The target is a molybdenum ABC transporter ATP-binding protein from Alphaproteobacteria, possibly a single domain of it.

Target sequence: MTDQTIAVAAVRFAAGEHIDDLLESVARAVGARGFRVAGYLQRETPDGPGCCGVTYLEDLAGGARTRLSQPLGAGARGCRLDPQALAEAACRLEATIGPRTDLVVLNRFGKAEADGHGFRDVIAAACELGVPVLTAVREPYRPVWNAFTDGLGALLSPEPAGVARWALDTVRARRSPRAA

Starting binder sequence: MKREVSPGAYEELARLLEEAAAKRGVPIEGIPAMSADEIIAILESFGPTELQRRYLRRLRRALA

This is the structural model for those sequences.
């Protein structure tokens, strides 16, 4: 067929599914084969007794973490995402991806993207470079994903083996030299 | 010979136009005779998303 294809996919998942473990396993499988994986995983860790959990973005290129959540006021209840931290992480990633990037993994396509921000520009930049993208979309944000991709993106079942196969087939197809 | 990669990008543009026209109920005839620039202009008139605009730029660059 044509060797000009868009490779933008999201794993659809429901509340309570462990999508971060799935994305990590796929990123590791791709990386273990020598491919360059950029992007972020989402991490949740306790911040200490009596505190809400902390959400981080972990950079796949070197493991550096950026705190994404911040506590609200004085109460030890609830955390909200820091939109500036997310925007900065997205800008850093957009500046980092290039033709040598084999796969971009993004922890989520959700509320920030529904609001017109988040990783939308990263995905668009990767598409222009021909770099495959894998992300995850919760069911309520599926219509936002559909509108953003307008038929160009794929929705994958949250099956680790199937997602890994998609990722590996896609990065291999892009990286394979034309008849040498 | 191995340096000719353009046919894939043109064929993808033609496919995108056929799909977009079909979705909108707009008949498009004569696509095989259209240039890439003509196809892109029509696709852009359909109000593409930012992702689609970036993809079109990549396809145009591949044909340059």
């Amino acid at each position: 067929m044509t060797d000009q294809t868009i490779a933008v996919a999201a794993v659809r998942f429901a509340a309570g599914e462990h999508i971060d473990d799935l994305l990590e396993s796929v990123a590791r499988a791709v990386g273990a084969r020598g491919f360059r994986v950029a992007g972020y995983l989402q991490r949740e860790t306790p911040d200490g007794p009596g505190c809400c959990g902390v959400t981080y973005l972990e950079d796949l290129a070197g493991g550096a973490r950026t705190r994404l959540s911040q506590p609200l006021g004085a109460g030890a209840r609830g955390c909200r995402l820091d939109p500036q931290a997310l925007a900065e992480a997205a800008c850093r990633l957009e500046a980092t991806i290039g033709p040598r990037t084999d796969l971009v993994v993004l922890n989520r396509f959700g509320k920030a993207e529904a609001d017109g921000h988040g990783f939308r520009d990263v995905i668009a930049a990767a598409c222009e470079l021909g770099v495959p993208v894998l992300t995850a979309v919760r069911e309520p944000y599926r219509p936002v994903w559909n509108a953003f991709t307008d038929g160009l993106g794929a929705l994958l079942s949250p099956e680790p083996a199937g997602v890994a196969r998609w990722a590996l087939d896609t990065v291999r197809a892009r990286r394979s030299p034309r008849a040498a | 010979m191995k340096r000719e990669v353009s046919p894939g990008a043109y064929e993808e543009l033609a496919r995108l136009l056929e799909e977009a026209a079909a979705k909108r109920g707009v008949p498009i005839e004569g696509i095989p005779a259209m240039s890439a620039d003509e196809i892109i202009a029509i696709l852009e008139s359909f109000g593409p998303t930012e992702l689609q605009r970036r993809y079109l730029r990549r396809l145009r660059r591949a044909l340059a």

All structures and outcomes here are model predictions, and none has been checked by experiment.

## Variant 1

What happens with Q to Y at position 52 and Y to L at position 55, both in the binder's helix 3?

Prediction: The variant ranks lower than the starting design, which remains the reference, meaning the best so far. Binder Q52 hydrogen-bonds to target D150, while Y55 lies against target T5, I6, C127 and L152. The variant cannot be placed reliably, and the mutations' effects cannot be separated.

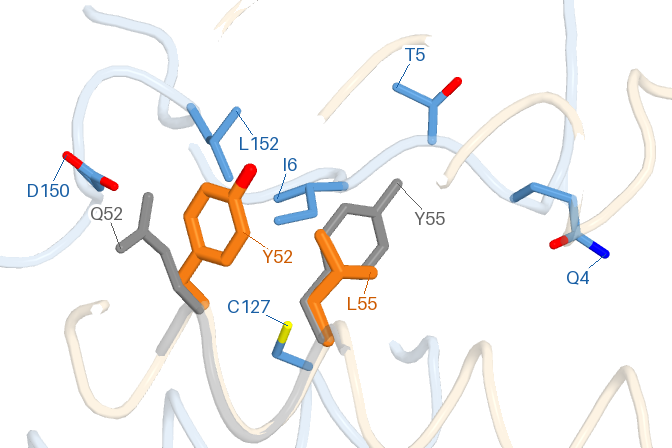
Q to Y at position 52 and Y to L at position 55, with old side chains gray, new ones orange, and target residues, including I6, D150 and L152, blue. Only one of the repeated predictions is pictured each time, with dashes for its possible hydrogen bonds; the text counts only contacts that most of the models share.

## Variant 2

How does Y to A at position 55 fare?

Prediction: It ranks higher and becomes the reference. Of the tyrosine's contacts, A55 keeps only packing with target I6. The binder shifts, losing some hydrogen bonds but bringing its L16 against target T5, and its K23 and T49 against target D150. A small side chain may let it settle more comfortably.

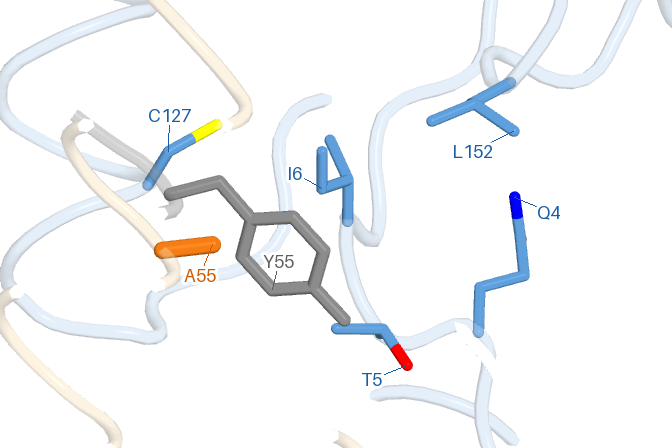
Y to A at position 55, with target T5, I6, C127 and L152.

## Variant 3

What about E to D at position 12, in helix 1, with R to K at position 54, in helix 3?

Prediction: The pair ranks lower. In the reference, the backbone of binder E12 hydrogen-bonds to target T5, and R54 forms a salt bridge with target E128. Both mutations preserve charge, so reach or shape probably matters, but the new pose is uncertain and either could be responsible.

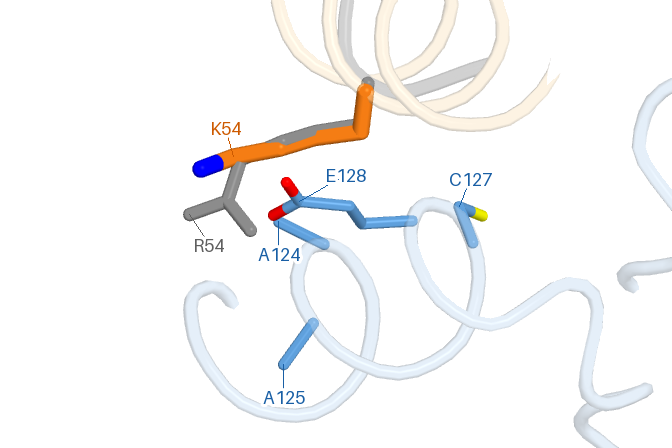
R to K at position 54, with target A124, C127 and E128.

## Variant 4

What does Q to V at position 52 do?

Prediction: This variant ranks lower. Binder Q52 rests against target I6 and L152 in the reference, whereas valine yields no dependable pose. Its short, branched side chain may suit both the contact and the helix less well.

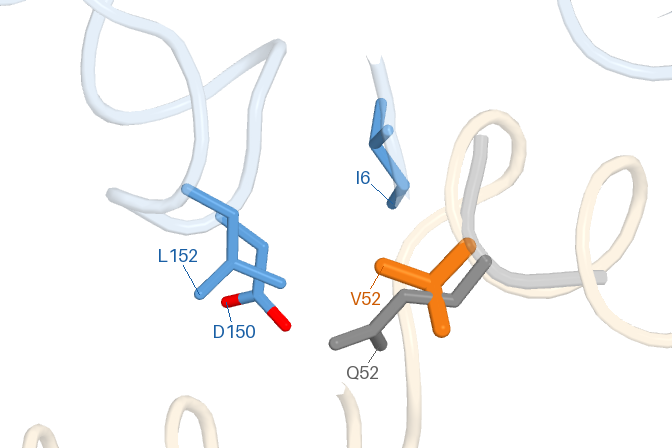
Q to V at position 52, with target I6, D150 and L152.

## Variant 5

How do L to W at position 51 and Q to I at position 52 fare together?

Prediction: They rank far lower, with no reliable placement. Binder L51, in helix 3, nestles among target I6, I123, A124, C127, F148 and T149. Tryptophan may overfill this largely hydrophobic patch, though losing Q52 could also contribute.

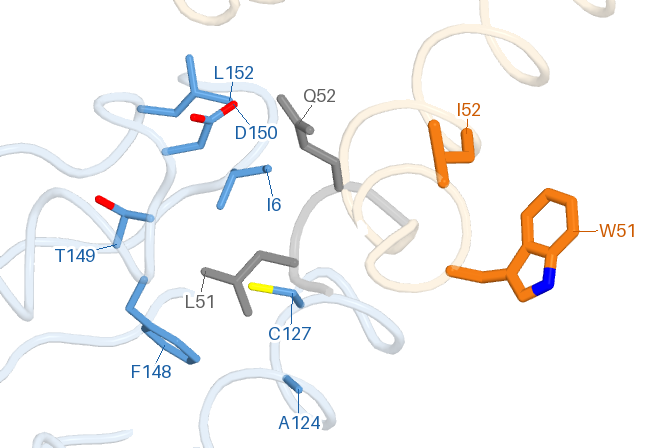
L to W at position 51 and Q to I at position 52, overlaid on the earlier pose with target I6, C127, F148 and L152.

## Variant 6

What follows from V to L at position 5, in a binder loop?

Prediction: The ranking is about the same, and the reference keeps valine. Neither side chain touches the target consistently, which probably explains the indifference.

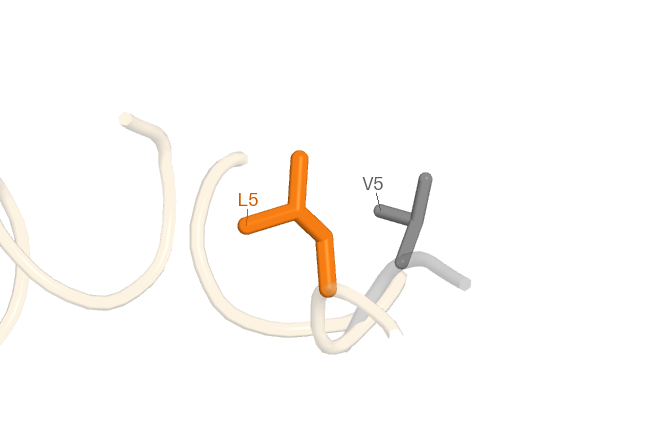
V to L at position 5, with no target residue near enough to draw.

## Variant 7

How does the binder respond to R to E at position 61, in helix 3?

Prediction: It ranks lower. Binder R61 forms a salt bridge with target E128. Glutamate would turn that attraction into repulsion, a plausible cause, although the variant's pose is unresolved.

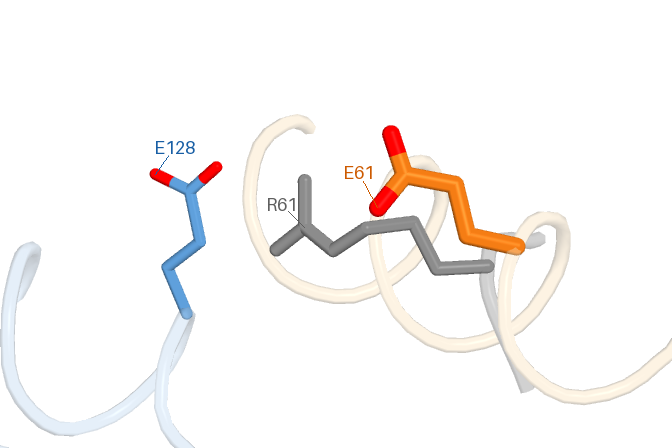
R to E at position 61, overlaid on the earlier pose with target E128.

## Variant 8

What comes of E to Q at position 12?

Prediction: The variant ranks higher and is the new reference. Binder E12 used its own backbone to bond with target T5, whereas Q12 hydrogen-bonds to the backbone of target T5 and I6 and leans on I6. The amide can donate hydrogen bonds, unlike a carboxylate, which may explain the gain. The pose also shifts, bringing binder L16 and L51 onto target L152 while K23 and T49 leave target D150.

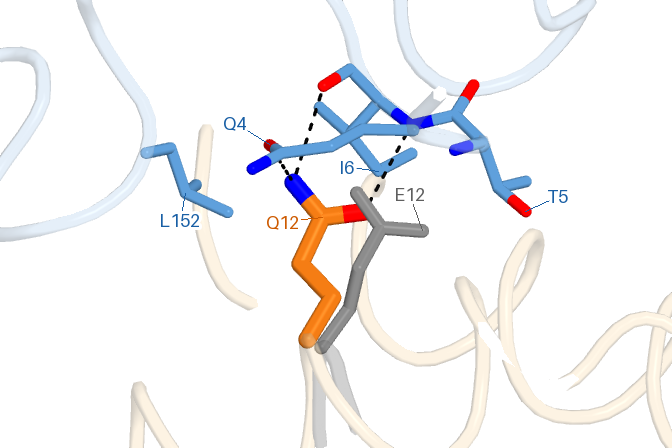
E to Q at position 12, with the old binder overlaid on the new pose beside target T5 and I6.

## Variant 9

Where does R to L at position 58, in helix 3, leave the design?

Prediction: It ranks lower. Binder R58 lies along target I6, E128, L129 and G130. Leucine loses L129 and picks up target Q4 and T5. Those new contacts apparently cannot replace a long, positive side chain near the acidic E128.

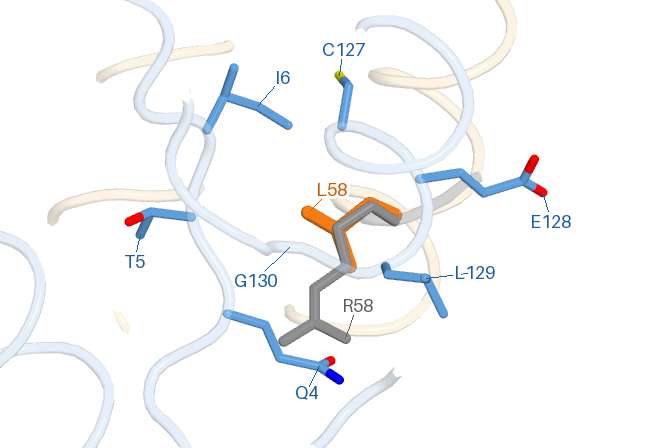
R to L at position 58, with target Q4, T5, E128 and L129.

## Variant 10

What is the effect of R to M at position 54?

Prediction: The design ranks far lower and has no trustworthy pose. Binder R54 touches target A124 and pairs with target E128. Methionine is also long and flexible but cannot form a salt bridge, suggesting that arginine's charged tip matters.

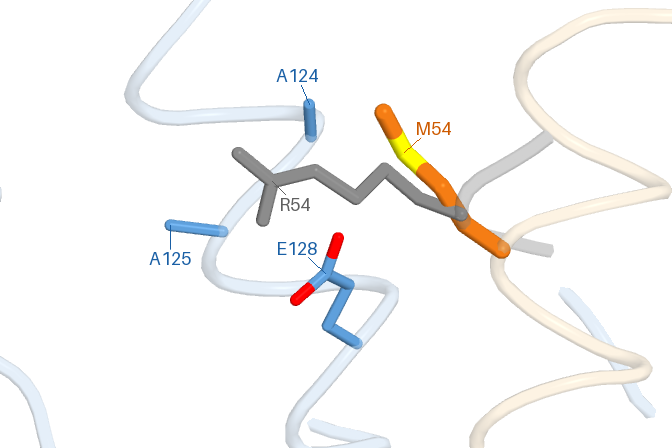
R to M at position 54, with target A124, A125 and E128.

## Variant 11

How does R to A at position 57, in helix 3, compare?

Prediction: Alanine ranks lower, so arginine stays. Binder R57 also forms a salt bridge with target E128, while A57 makes no lasting contact. A new contact between binder Q12 and target T5 seems too little to compensate.

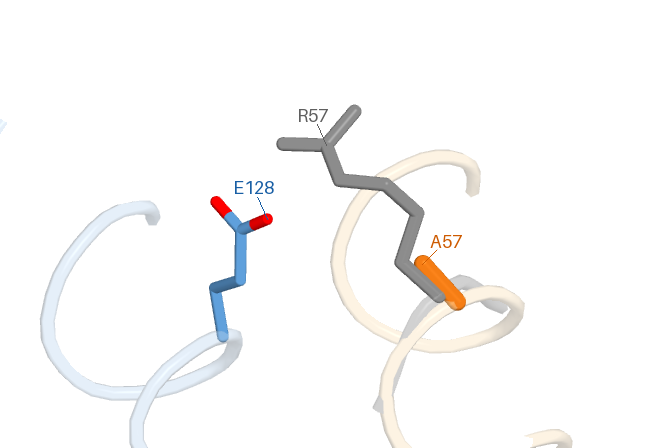
R to A at position 57, with target E128.

## Variant 12

What happens with L to W at position 59, in helix 3?

Prediction: This mutation ranks higher and joins the reference. Binder L59 touched target T5 and I6. W59 keeps I6 and hydrogen-bonds to the backbone of target Q4, which a leucine side chain cannot do. Binder S6 and A9 also engage Q4, so the gain may reflect a better hold on the target's N-terminal loop.

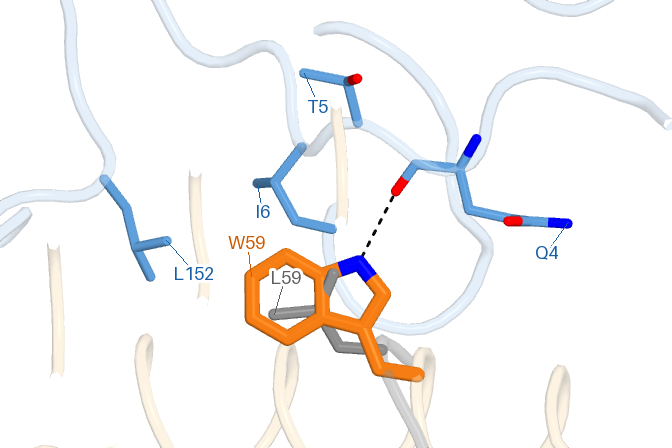
L to W at position 59, with target Q4, T5 and I6.

## Variant 13

What about R to E at position 58?

Prediction: The variant ranks lower. It removes a positive charge near target R174, but loses contact with target L129 and sets a negative charge against target E128. As with leucine, giving up arginine beside E128 appears costly.

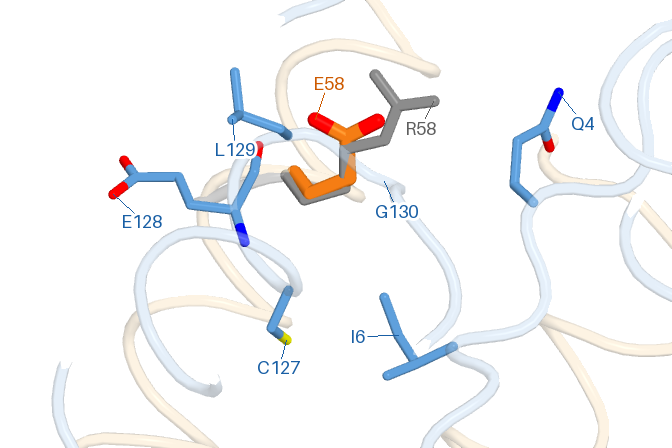
R to E at position 58, with target E128, L129 and G130.

## Variant 14

What does A to Y at position 55, restoring the starting residue, do now?

Prediction: It ranks far lower. Tyrosine touches target I6 and L152 just as alanine does, but binder S6 and W59 lose hydrogen bonds to target Q4, and W59 leaves I6. Although binder R58 gains bonds to that loop, the bulky ring seems to disturb the surrounding fit.

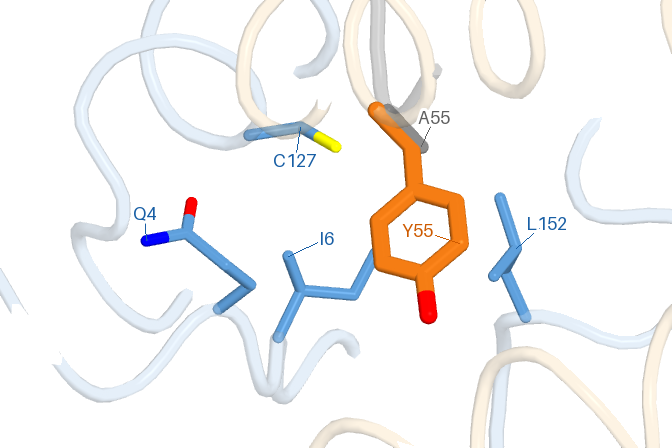
A to Y at position 55, with target Q4, I6 and L152.

## Variant 15

How do S to V at position 6, in a loop, and A to V at position 9, in helix 1, fare?

Prediction: Together they rank far lower. Binder S6 hydrogen-bonds with target D3 and Q4, while V6 only grazes D3. V9 touches target Q4 and T5 but lacks alanine's backbone bond to T5. Losing the serine hydroxyl is a plausible cause, though neither mutation is tested alone.

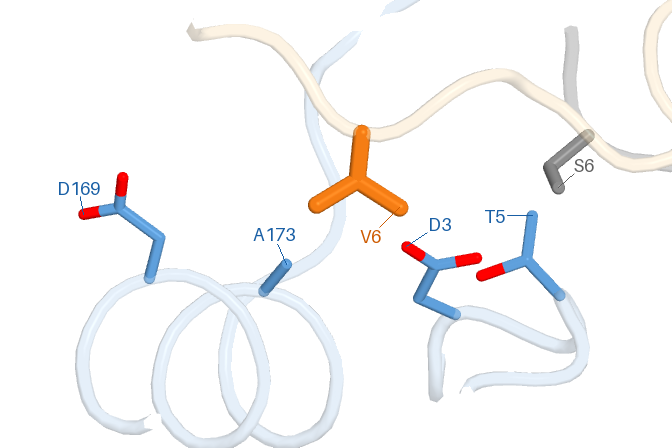
S to V at position 6, with the old binder overlaid on the new pose beside target D3 and T5.

## Variant 16

What results from A to E at position 55?

Prediction: Glutamate ranks far lower, leaving the binder's placement in doubt. Binder A55 sits against the hydrophobic target residues I6 and L152, where a larger, charged side chain is probably hard to accommodate.

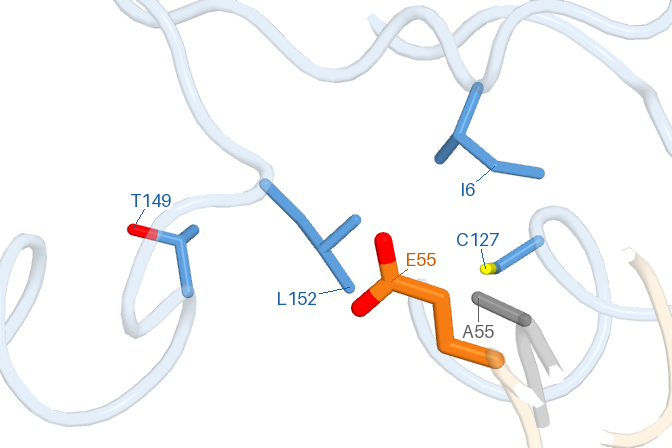
A to E at position 55, overlaid on the earlier pose with target I6, C127 and L152.

## Variant 17

What happens when A to Q at position 20, in helix 1, accompanies R to A at position 57?

Prediction: The pair ranks higher, and both mutations enter the reference. Binder A20 had no stable contact, whereas Q20 hydrogen-bonds to the side chain and backbone of target D150. A57 gives up the salt bridge and merely brushes target E128. Since that mutation alone ranked lower, Q20 probably supplies the gain, although the earlier comparison used a different reference.

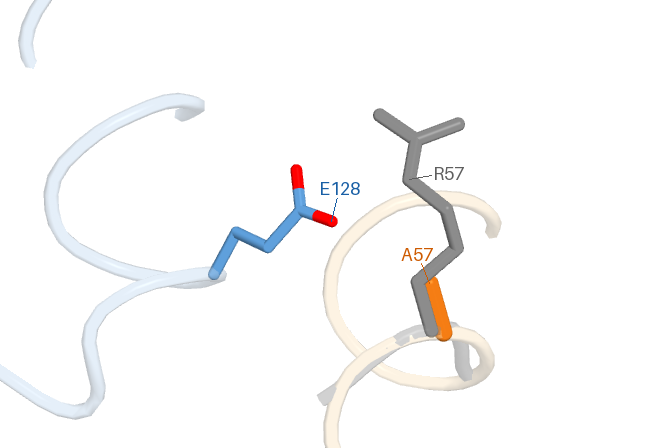
R to A at position 57, with target E128.

## What does this target want from a binder?

The best design overall is variant 17, which ranks far higher than the start and has a confidently predicted interface. It carries E to Q at position 12, A to Q at position 20, Y to A at position 55, R to A at position 57 and L to W at position 59.

Final binder sequence: MKREVSPGAYEQLARLLEEQAAKRGVPIEGIPAMSADEIIAILESFGPTELQRRALARWRRALA

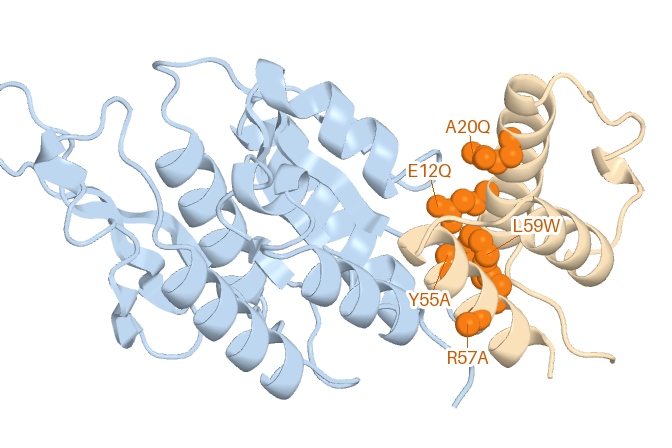
The final complex, with the target pale blue, the binder pale orange and side chains that differ from the start as orange spheres.

The predictions favor a closely fitted hydrophobic center: leucine at binder position 51 against target I123, C127 and F148, and a small alanine at position 55 beside target I6 and L152. Next to it, they favor arginines at binder positions 54, 58 and 61 around target E128. Binder R57 can be spared, at least when Q20 comes with the change.

Along the target's loops, the predictions favor side chains that can donate hydrogen bonds. Binder S6, Q12 and W59 hold the target stretch from D3 to I6, while binder Q20 and Q52 meet target D150. They disfavor bulk or negative charge at position 55, replacing the arginines at 54, 58 or 61, and valine at 52. Tryptophan at 51 and valines at 6 and 9 also look unfavorable, though that evidence comes only from paired mutations.